# Editing a minibinder against a Streptomyces lectin domain

The target is a ricin-type beta-trefoil lectin domain protein from Streptomyces.

Target sequence: MKKVRAIAGLGVAAAVMLSASPASAVDWEPGIIGFKNVHTGKCLSGSGRSVGQETCGLPVSGGSRSTDWYIAEDVNATKQNQMIRNKSTGLCLDTNGTDVYLSGCNSSDDGQLWGFNNCEGALGHGDRLLTGWNSGGVNLPVRGTVDNVDKSLWHLTTGAGCGG

Starting binder sequence: KLIVPYMSKVDVKGLSEEEKEEAIKEAAKKAREIVKKEFPGYKIVGEEARIINFNANNGDILNVLFFFEIEEK

Nothing here is measured in an assay: every structure and every effect on binding is a model's prediction.

## 1. p.Lys9Gln, p.Phe39Met, p.Ile52Asn

In the binder, Lys9 on strand 1 has no steady partner, loop residue Phe39 touches target Gly144, and loop residue Ile52 touches target Asn117 and Glu120. Do these edits raise, lower or preserve predicted binding?

Result: They raise it greatly, and this variant becomes the parent sequence. In a shifted pose, Gln9 meets target Lys79 and hydrogen-bonds to Gln80 and the Gly126 backbone. Met39 rests on target Arg143, and Asn52 hydrogen-bonds to target Asn117. Amides may suit these polar patches, though no edit can be credited alone.

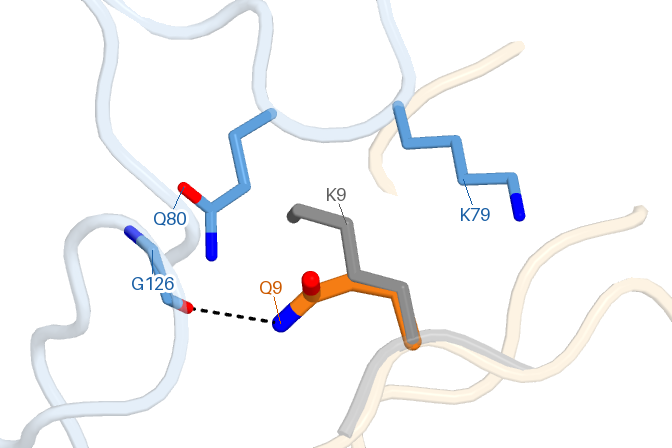
The p.Lys9Gln edit, with the old side chain gray, the new one orange, and target Lys79, Gln80 and Gly126 blue. Here and below, any dashes link polar atoms that lie close in one sampled model; the text counts only contacts that most of the models share.

## 2. p.Met7Ile, p.Met39Lys, p.Leu65His

Binder Met7, on strand 1, pairs its backbone with target Asp127 and touches Gly124 and Leu129. Met39 meets target Arg143, while Leu65, on strand 3, covers target Glu120, Ala122 and Leu129. Which is predicted to bind more tightly, variant or parent sequence?

Result: The parent sequence, by far. The variant cannot be placed reliably. Lysine may repel target Arg143, and the other edits may disturb the nonpolar packing around target Leu129.

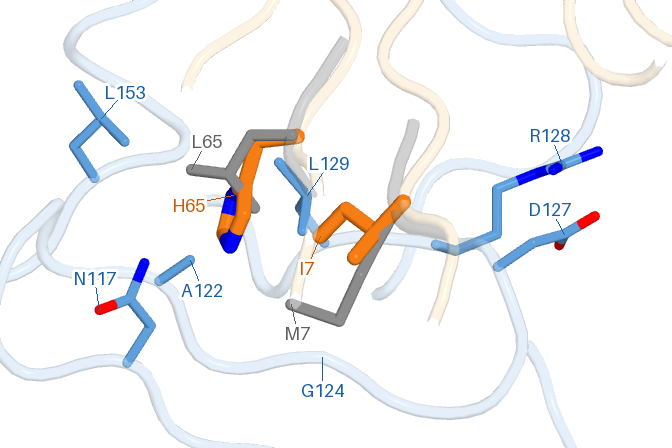
The p.Met7Ile and p.Leu65His edits with target Ala122, Gly124, Asp127 and Leu129.

## 3. p.Tyr6Met, p.Asn57Arg

Binder Tyr6, on strand 1, touches and hydrogen-bonds to target Asp127, and loop residue Asn57 bonds to the backbone of target Ala77. Is the variant expected to outperform the parent sequence at binding?

Result: Yes, it is, and it becomes the new parent sequence. Met6 lies against target Asp127 and Arg128, while Arg57 forms a salt bridge with target Glu29 and touches Glu73. Binder Met7 also gains target Gly115 and Ala122. Better seating of the strand, charge pairing, or both could account for the gain.

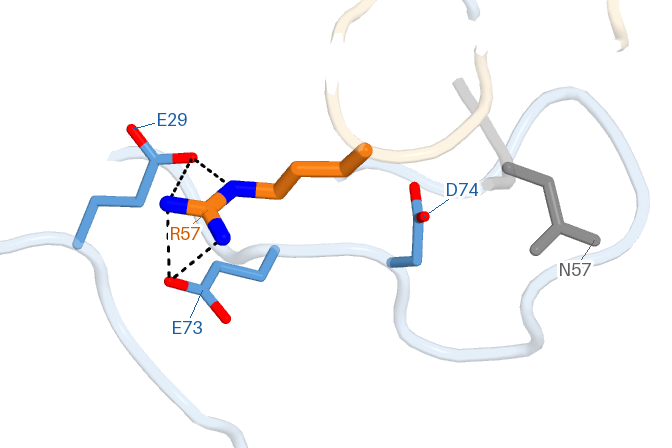
The p.Asn57Arg edit with target Glu29, Glu73 and Asp74.

## 4. p.Leu2Met, p.Ile3Asn, p.Arg57Asp

On binder strand 1, Leu2 touches target Thr145, and Ile3 pairs backbones with target Val146 while contacting Val146 and Val149. Arg57 bridges to target Glu29. Is the prediction a stronger binder, a weaker binder or no change?

Result: A weaker predicted binder. Met2 and Asn3 keep the same neighbours, but Asp57 has no steady partner. A polar side chain probably suits the target's valines poorly, and aspartate cannot pair with its acidic patch.

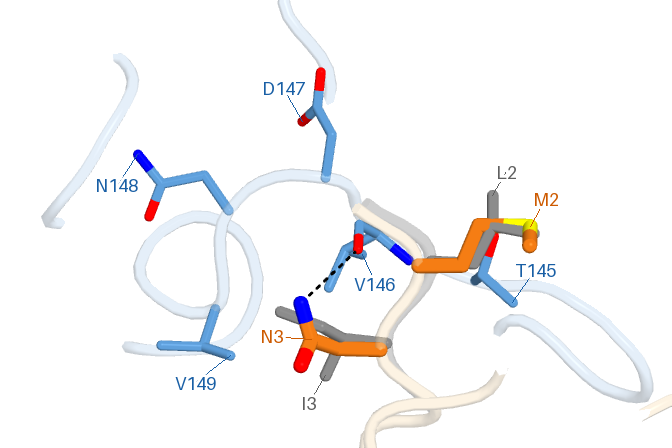
The p.Ile3Asn and p.Leu2Met edits with target Thr145, Val146 and Val149.

## 5. p.Pro5Val, p.Met7Lys, p.Asn53Pro

Binder Pro5, on strand 1, nestles among target Leu129, Pro141, Val146 and Ser152. Met7 covers target Gly115, Ala122, Gly124 and Leu129, and loop residue Asn53 touches target Asn117. Would dropping this variant mean missing a better predicted binder?

Result: No, computed binding declines sharply, and no dependable pose emerges. Burying lysine's charge in a largely nonpolar patch is one plausible cause, and losing proline's compact ring is another.

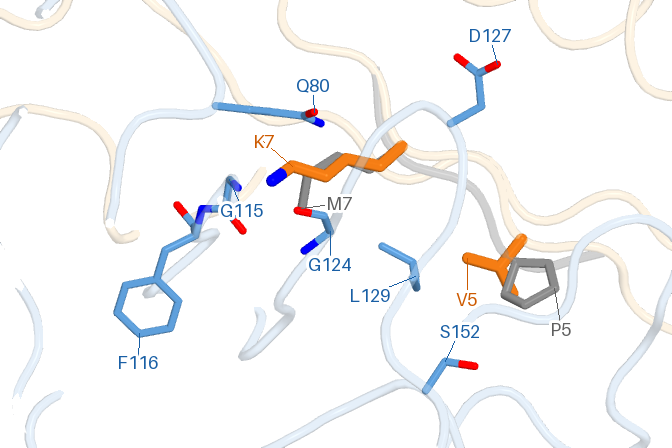
The p.Met7Lys and p.Pro5Val edits with target Gly115, Gly124, Leu129 and Ser152.

## 6. p.Gln9Asp, p.Arg57Asn, p.Asn58Gly

Binder Gln9 leans on target Lys79 and Gln80, Arg57 pairs with target Glu29, and loop residue Asn58 grazes target Asp74 and Asn81. Does modelled binding rise, fall or hold?

Result: Modelled binding roughly holds, and the parent sequence stays. Asp9 hydrogen-bonds to target Gln80 and, through backbone, to Lys79, while Asn57 and Gly58 make no lasting contact. Either the salt bridge to target Glu29 is dispensable or the new bonds offset its loss.

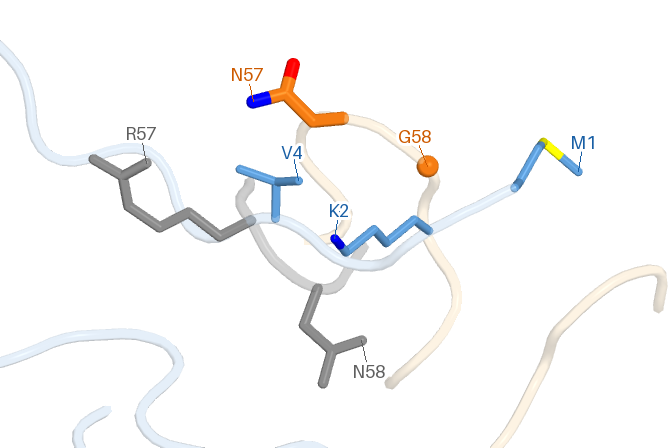
The p.Arg57Asn and p.Asn58Gly edits with target Met1, Lys2 and Val4.

## 7. p.Asn58Leu, p.Asn63Gln, p.Phe67Trp

Binder Asn58 only skims the target. On strand 3, Asn63 hydrogen-bonds with target Phe116 and Asn117, and Phe67 covers target Leu129 and Val149. Which has the tighter computed binding, variant or parent sequence?

Result: The parent sequence does. Leu58 finds no partner, Gln63 switches to the backbone of target Gly115, and Trp67 adds target Ser152 and Leu153. Binder Pro5 and Met7 lose some packing, so the larger side chains may displace strand 1.

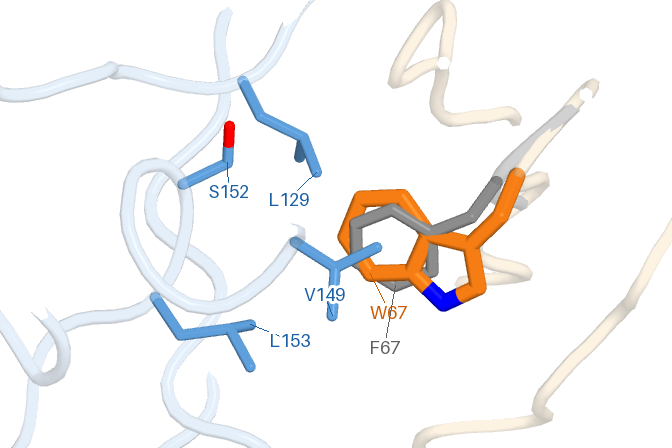
The p.Phe67Trp edit with target Leu129, Val149, Ser152 and Leu153.

## 8. p.Asn52Tyr, p.Asn53His, p.Leu65Asn

Binder Asn52 and Asn53 touch target Cys119 and Asn117 respectively, and Leu65 spans target Glu120, Ala122 and Leu129. Does the variant beat the parent sequence in predicted binding?

Result: No, it is predicted to underperform. Tyr52 touches target Cys119 and Glu120, but His53 hardly reaches target Asn117. Asn65 hydrogen-bonds to target Glu120 and loses Ala122. That bond may not repay the loss of leucine's nonpolar surface.

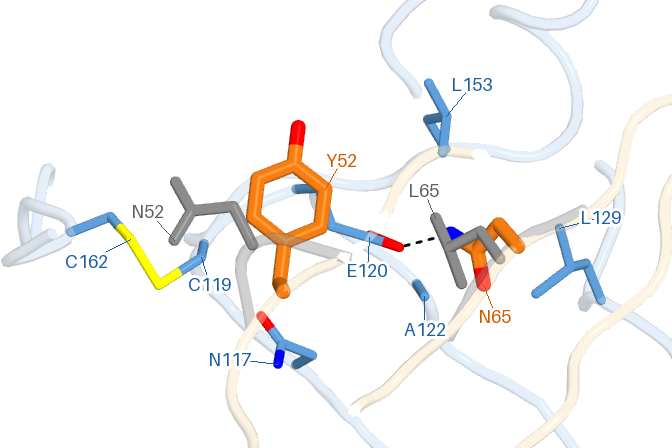
The p.Leu65Asn and p.Asn52Tyr edits with target Cys119, Glu120, Ala122 and Leu129.

## 9. p.Glu38Leu, p.Ile61Trp

Glu38, on the binder's helix, forms a salt bridge with target Arg128 and touches Arg143. Ile61, on strand 3, has no steady target contact. Does the prediction sort this variant as stronger, weaker or unchanged?

Result: Weaker in predicted binding. Leu38 makes a backbone hydrogen bond to target Arg143, and Trp61 reaches target Lys79. The salt bridge is gone, which suggests that the target's arginines prefer an acidic neighbour.

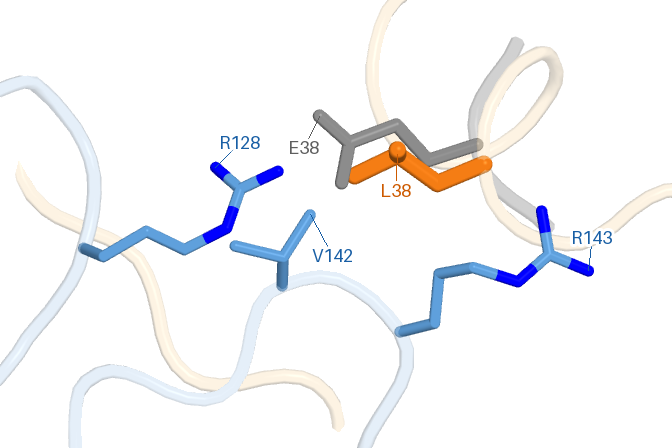
The p.Glu38Leu edit with target Arg128, Val142 and Arg143.

## 10. p.Arg50Val, p.Asn58Arg

Binder Arg50, on strand 2, forms a salt bridge with target Glu120, while Asn58 brushes target Asp74 and Asn81. Would leaving this variant out forfeit a predicted gain?

Result: No, expected binding falls steeply. The binder moves, with Val50 touching target Cys119 and Glu120 and making a backbone hydrogen bond to Asn117. Arg58 finds no steady partner. Losing the charge pair with target Glu120 is a likely contributor.

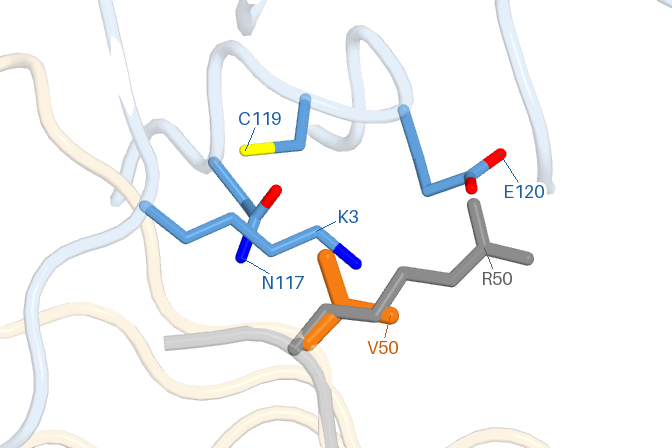
The p.Arg50Val edit with target Asn117, Cys119 and Glu120.

## 11. p.Met7His, p.Gln9Phe

Binder Met7 reaches target Gly115, Ala122, Gly124 and Leu129, and Gln9 adjoins target Lys79 and Gln80. Do the edits raise, lower or preserve computed affinity?

Result: They lower it. His7 keeps the backbone bond to target Asp127 but loses Gly115 and Ala122, while Phe9 adds target Gly115. Binder Arg57 also loses its salt bridge. A rigid, polar histidine ring may fill this patch less well than flexible methionine.

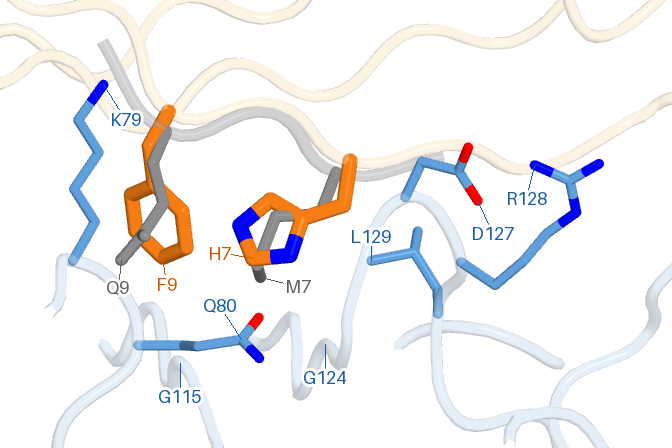
The p.Met7His and p.Gln9Phe edits with target Lys79, Gln80, Gly115, Gly124 and Leu129.

## 12. p.Ile3Lys, p.Ala56Leu, p.Arg57Ile

Binder Ile3 rests on target Val146 and Val149, loop residue Ala56 has no steady partner, and Arg57 engages target Glu29 and Glu73. Is the variant or the parent sequence modelled as the tighter binder?

Result: The parent sequence. Lys3 keeps isoleucine's contacts, Leu56 adds none, and Ile57 merely grazes target Asp74 and Asn81. A charge beside the valines may be costly. The lost salt bridge could contribute, although variant 6 tolerates its absence.

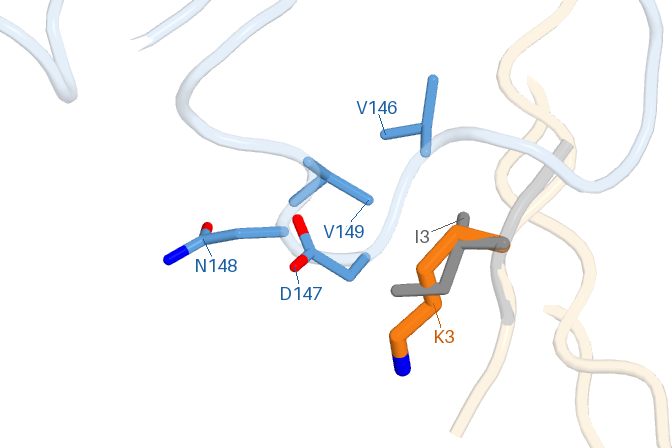
The p.Ile3Lys edit with target Val146, Asp147, Asn148 and Val149.

## 13. p.Met6Pro, p.Arg57Val

Binder Met6 lies along target Asp127 and Arg128, and Arg57 bridges to target Glu29. Is this variant expected to bind better than the parent sequence?

Result: No, it is expected to bind far worse, and its placement is uncertain. Proline restricts the backbone and removes an amide hydrogen, so it may distort the strand between binder Pro5 and Met7, both of which pair with the target's backbone.

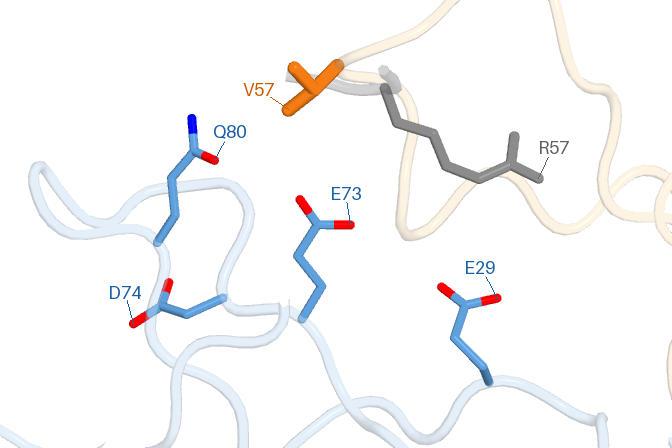
The p.Arg57Val edit with target Glu29, Glu73, Asp74 and Gln80.

## 14. p.Met6Leu, p.Arg50Glu

Binder Met6 contacts target Asp127 and Arg128, while Arg50 complements the charge of target Glu120. Which prediction fits: stronger binder, weaker binder or no change?

Result: A much weaker predicted binder. Leu6 touches target Asp127 and Arg143, and Glu50 makes a backbone bond to target Asn117 but sits close to Glu120. The pose changes, and binder Ile3 loses its pairing with target Val146. Repulsion between the glutamates plausibly contributes.

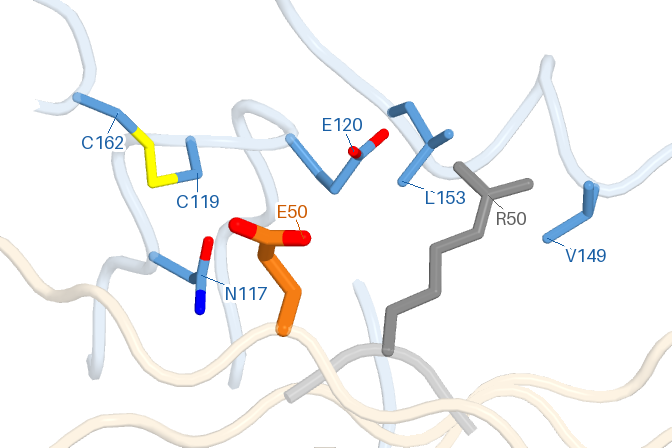
The p.Arg50Glu edit with target Asn117, Cys119 and Glu120.

## 15. p.Ile34Tyr, p.Leu65Phe

Ile34, on the binder's helix, touches target Asp127, and Leu65 sits against target Glu120, Ala122 and Leu129. Would discarding this variant sacrifice a better modelled binder?

Result: No, modelled binding drops heavily. Tyr34 hydrogen-bonds to target Arg128, and Phe65 keeps leucine's partners. However, binder Met7 loses target Gly115 and Ala122, and Glu38 loses target Arg143. The aromatic rings may crowd their neighbours out of place.

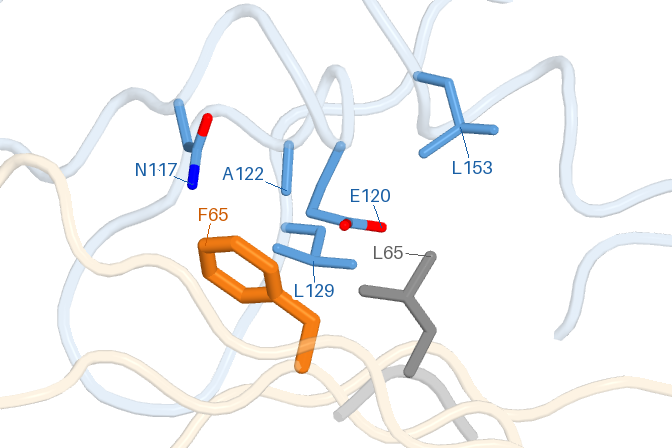
The p.Leu65Phe edit with target Glu120, Ala122 and Leu129.

## 16. p.Ile3Gly, p.Asn52Phe

Binder Ile3 covers target Val146 and Val149, and Asn52 touches target Cys119. Is predicted binding raised, lowered or preserved?

Result: It is lowered greatly, and the binder shifts. Gly3 retains the backbone bond to target Val146 but has no side chain to cover the valines, while Phe52 moves to target Asn117 and Glu120. Lost nonpolar packing and a more flexible strand are reasonable suspects, as is the bulkier loop.

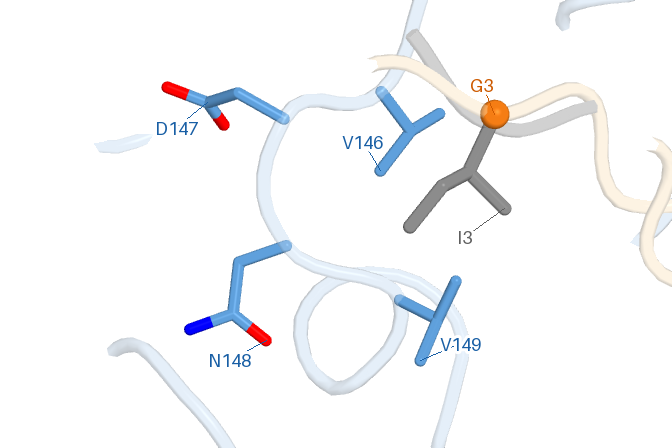
The p.Ile3Gly edit with target Val146 and Val149.

## 17. p.Pro5Ser, p.Met39Trp, p.Arg57Gln

Binder Pro5 fits among target Leu129, Pro141, Val146 and Ser152. Met39 touches target Arg143, and Arg57 pairs with target Glu29. Which has the higher expected affinity, variant or parent sequence?

Result: The parent sequence, by a wide margin. With no trustworthy pose, there are no new contacts to explain the loss. Serine may be too small and polar for proline's niche, or tryptophan too bulky for its site.

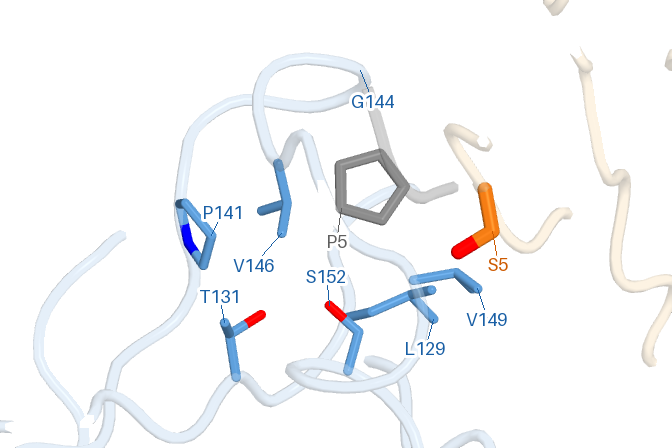
The p.Pro5Ser edit with target Leu129, Pro141, Val146 and Ser152.

## 18. p.Glu38Leu, p.Asn52Glu

Binder Glu38 engages target Arg128 and Arg143, and Asn52 rests on target Cys119. Does the variant outperform the parent sequence in computed binding?

Result: No, it is computed to underperform. Leu38 only brushes target Arg128 and Val142, and Glu52 makes faint contact with target Phe116 through Cys119. As in variant 9, the missing salt bridge may matter, though neither variant isolates it.

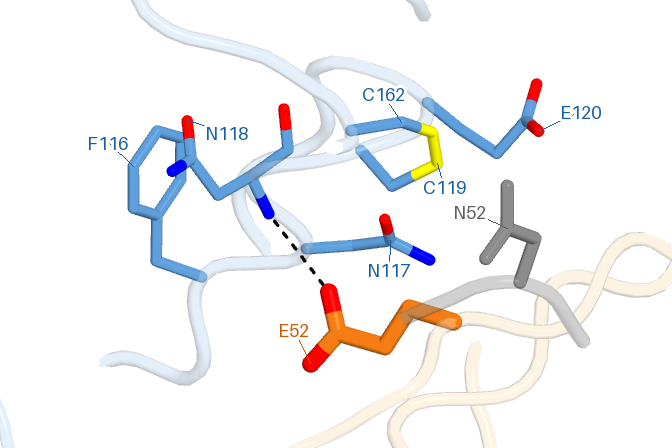
The p.Asn52Glu edit with target Phe116, Asn117, Asn118, Cys119 and Glu120.

## 19. p.Pro5Trp, p.Met6Asn, p.Arg50His

Binder Pro5 occupies the niche by target Leu129 and Val146, Met6 touches target Asp127 and Arg128, and Arg50 pairs with target Glu120. Would passing over this variant mean missing a better predicted binder?

Result: No, predicted binding is far poorer, and the model settles on no reliable arrangement. Tryptophan may overfill the niche, and histidine, shorter and mostly neutral, probably cannot replace arginine's salt bridge.

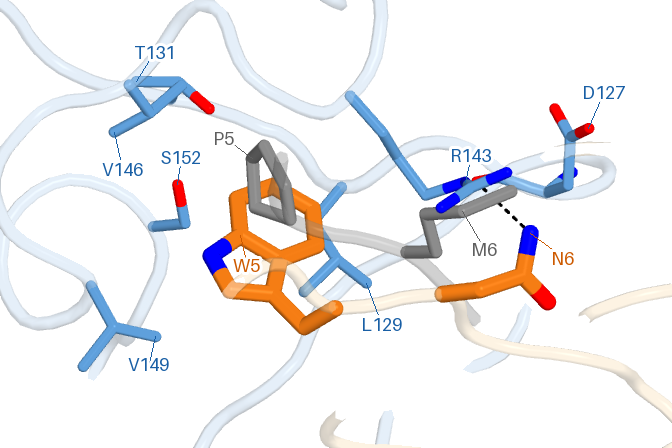
The p.Pro5Trp and p.Met6Asn edits with target Asp127, Leu129, Val146 and Ser152.

## What the target wants from a binder

The best design is variant 3, predicted to bind far better than the start, with a confidently modelled interface. It carries p.Lys9Gln, p.Phe39Met and p.Ile52Asn from variant 1, plus p.Tyr6Met and p.Asn57Arg.

Final binder sequence: KLIVPMMSQVDVKGLSEEEKEEAIKEAAKKAREIVKKEMPGYKIVGEEARINNFNARNGDILNVLFFFEIEEK

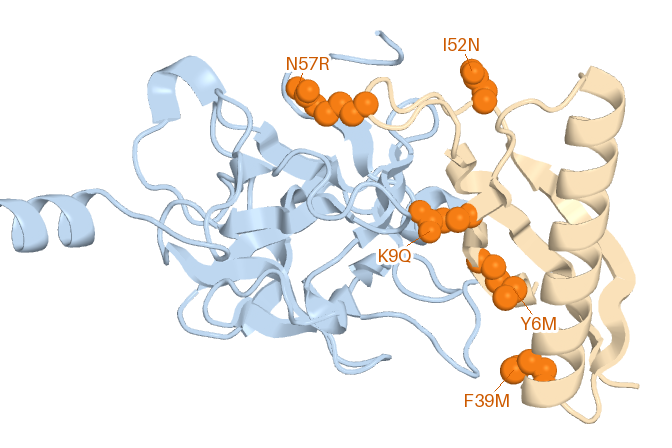
The final complex, with the target pale blue, the binder pale orange, and side chains that differ from the start as orange spheres.

Every variant combines edits, so preferences at single positions are inferences. The predictions favor a binder strand that pairs its backbone with target Val146, Leu129 and Asp127 while presenting nonpolar side chains: branched Ile3, compact Pro5, and flexible Met6 and Met7. Binder Leu65 and Phe67 complete the cover over target Leu129.

Around this core, the predictions favor complementary charges, with binder Arg50 facing target Glu120 and binder Glu38 facing target Arg128. They also favor binder Met39 against target Arg143, and small amides at binder positions 52, 53 and 63 along target Phe116 to Cys119. Binder positions 9, 57 and 58 tolerate a joint change to aspartate, asparagine and glycine.

In the binder, the predictions argue against replacing Pro5 or Arg50, putting polar or charged side chains at positions 3, 7 or 65, and unsettling the strand with glycine at 3 or proline at 6. Extra aromatic bulk also accompanies weaker predicted binding, even where it adds contacts.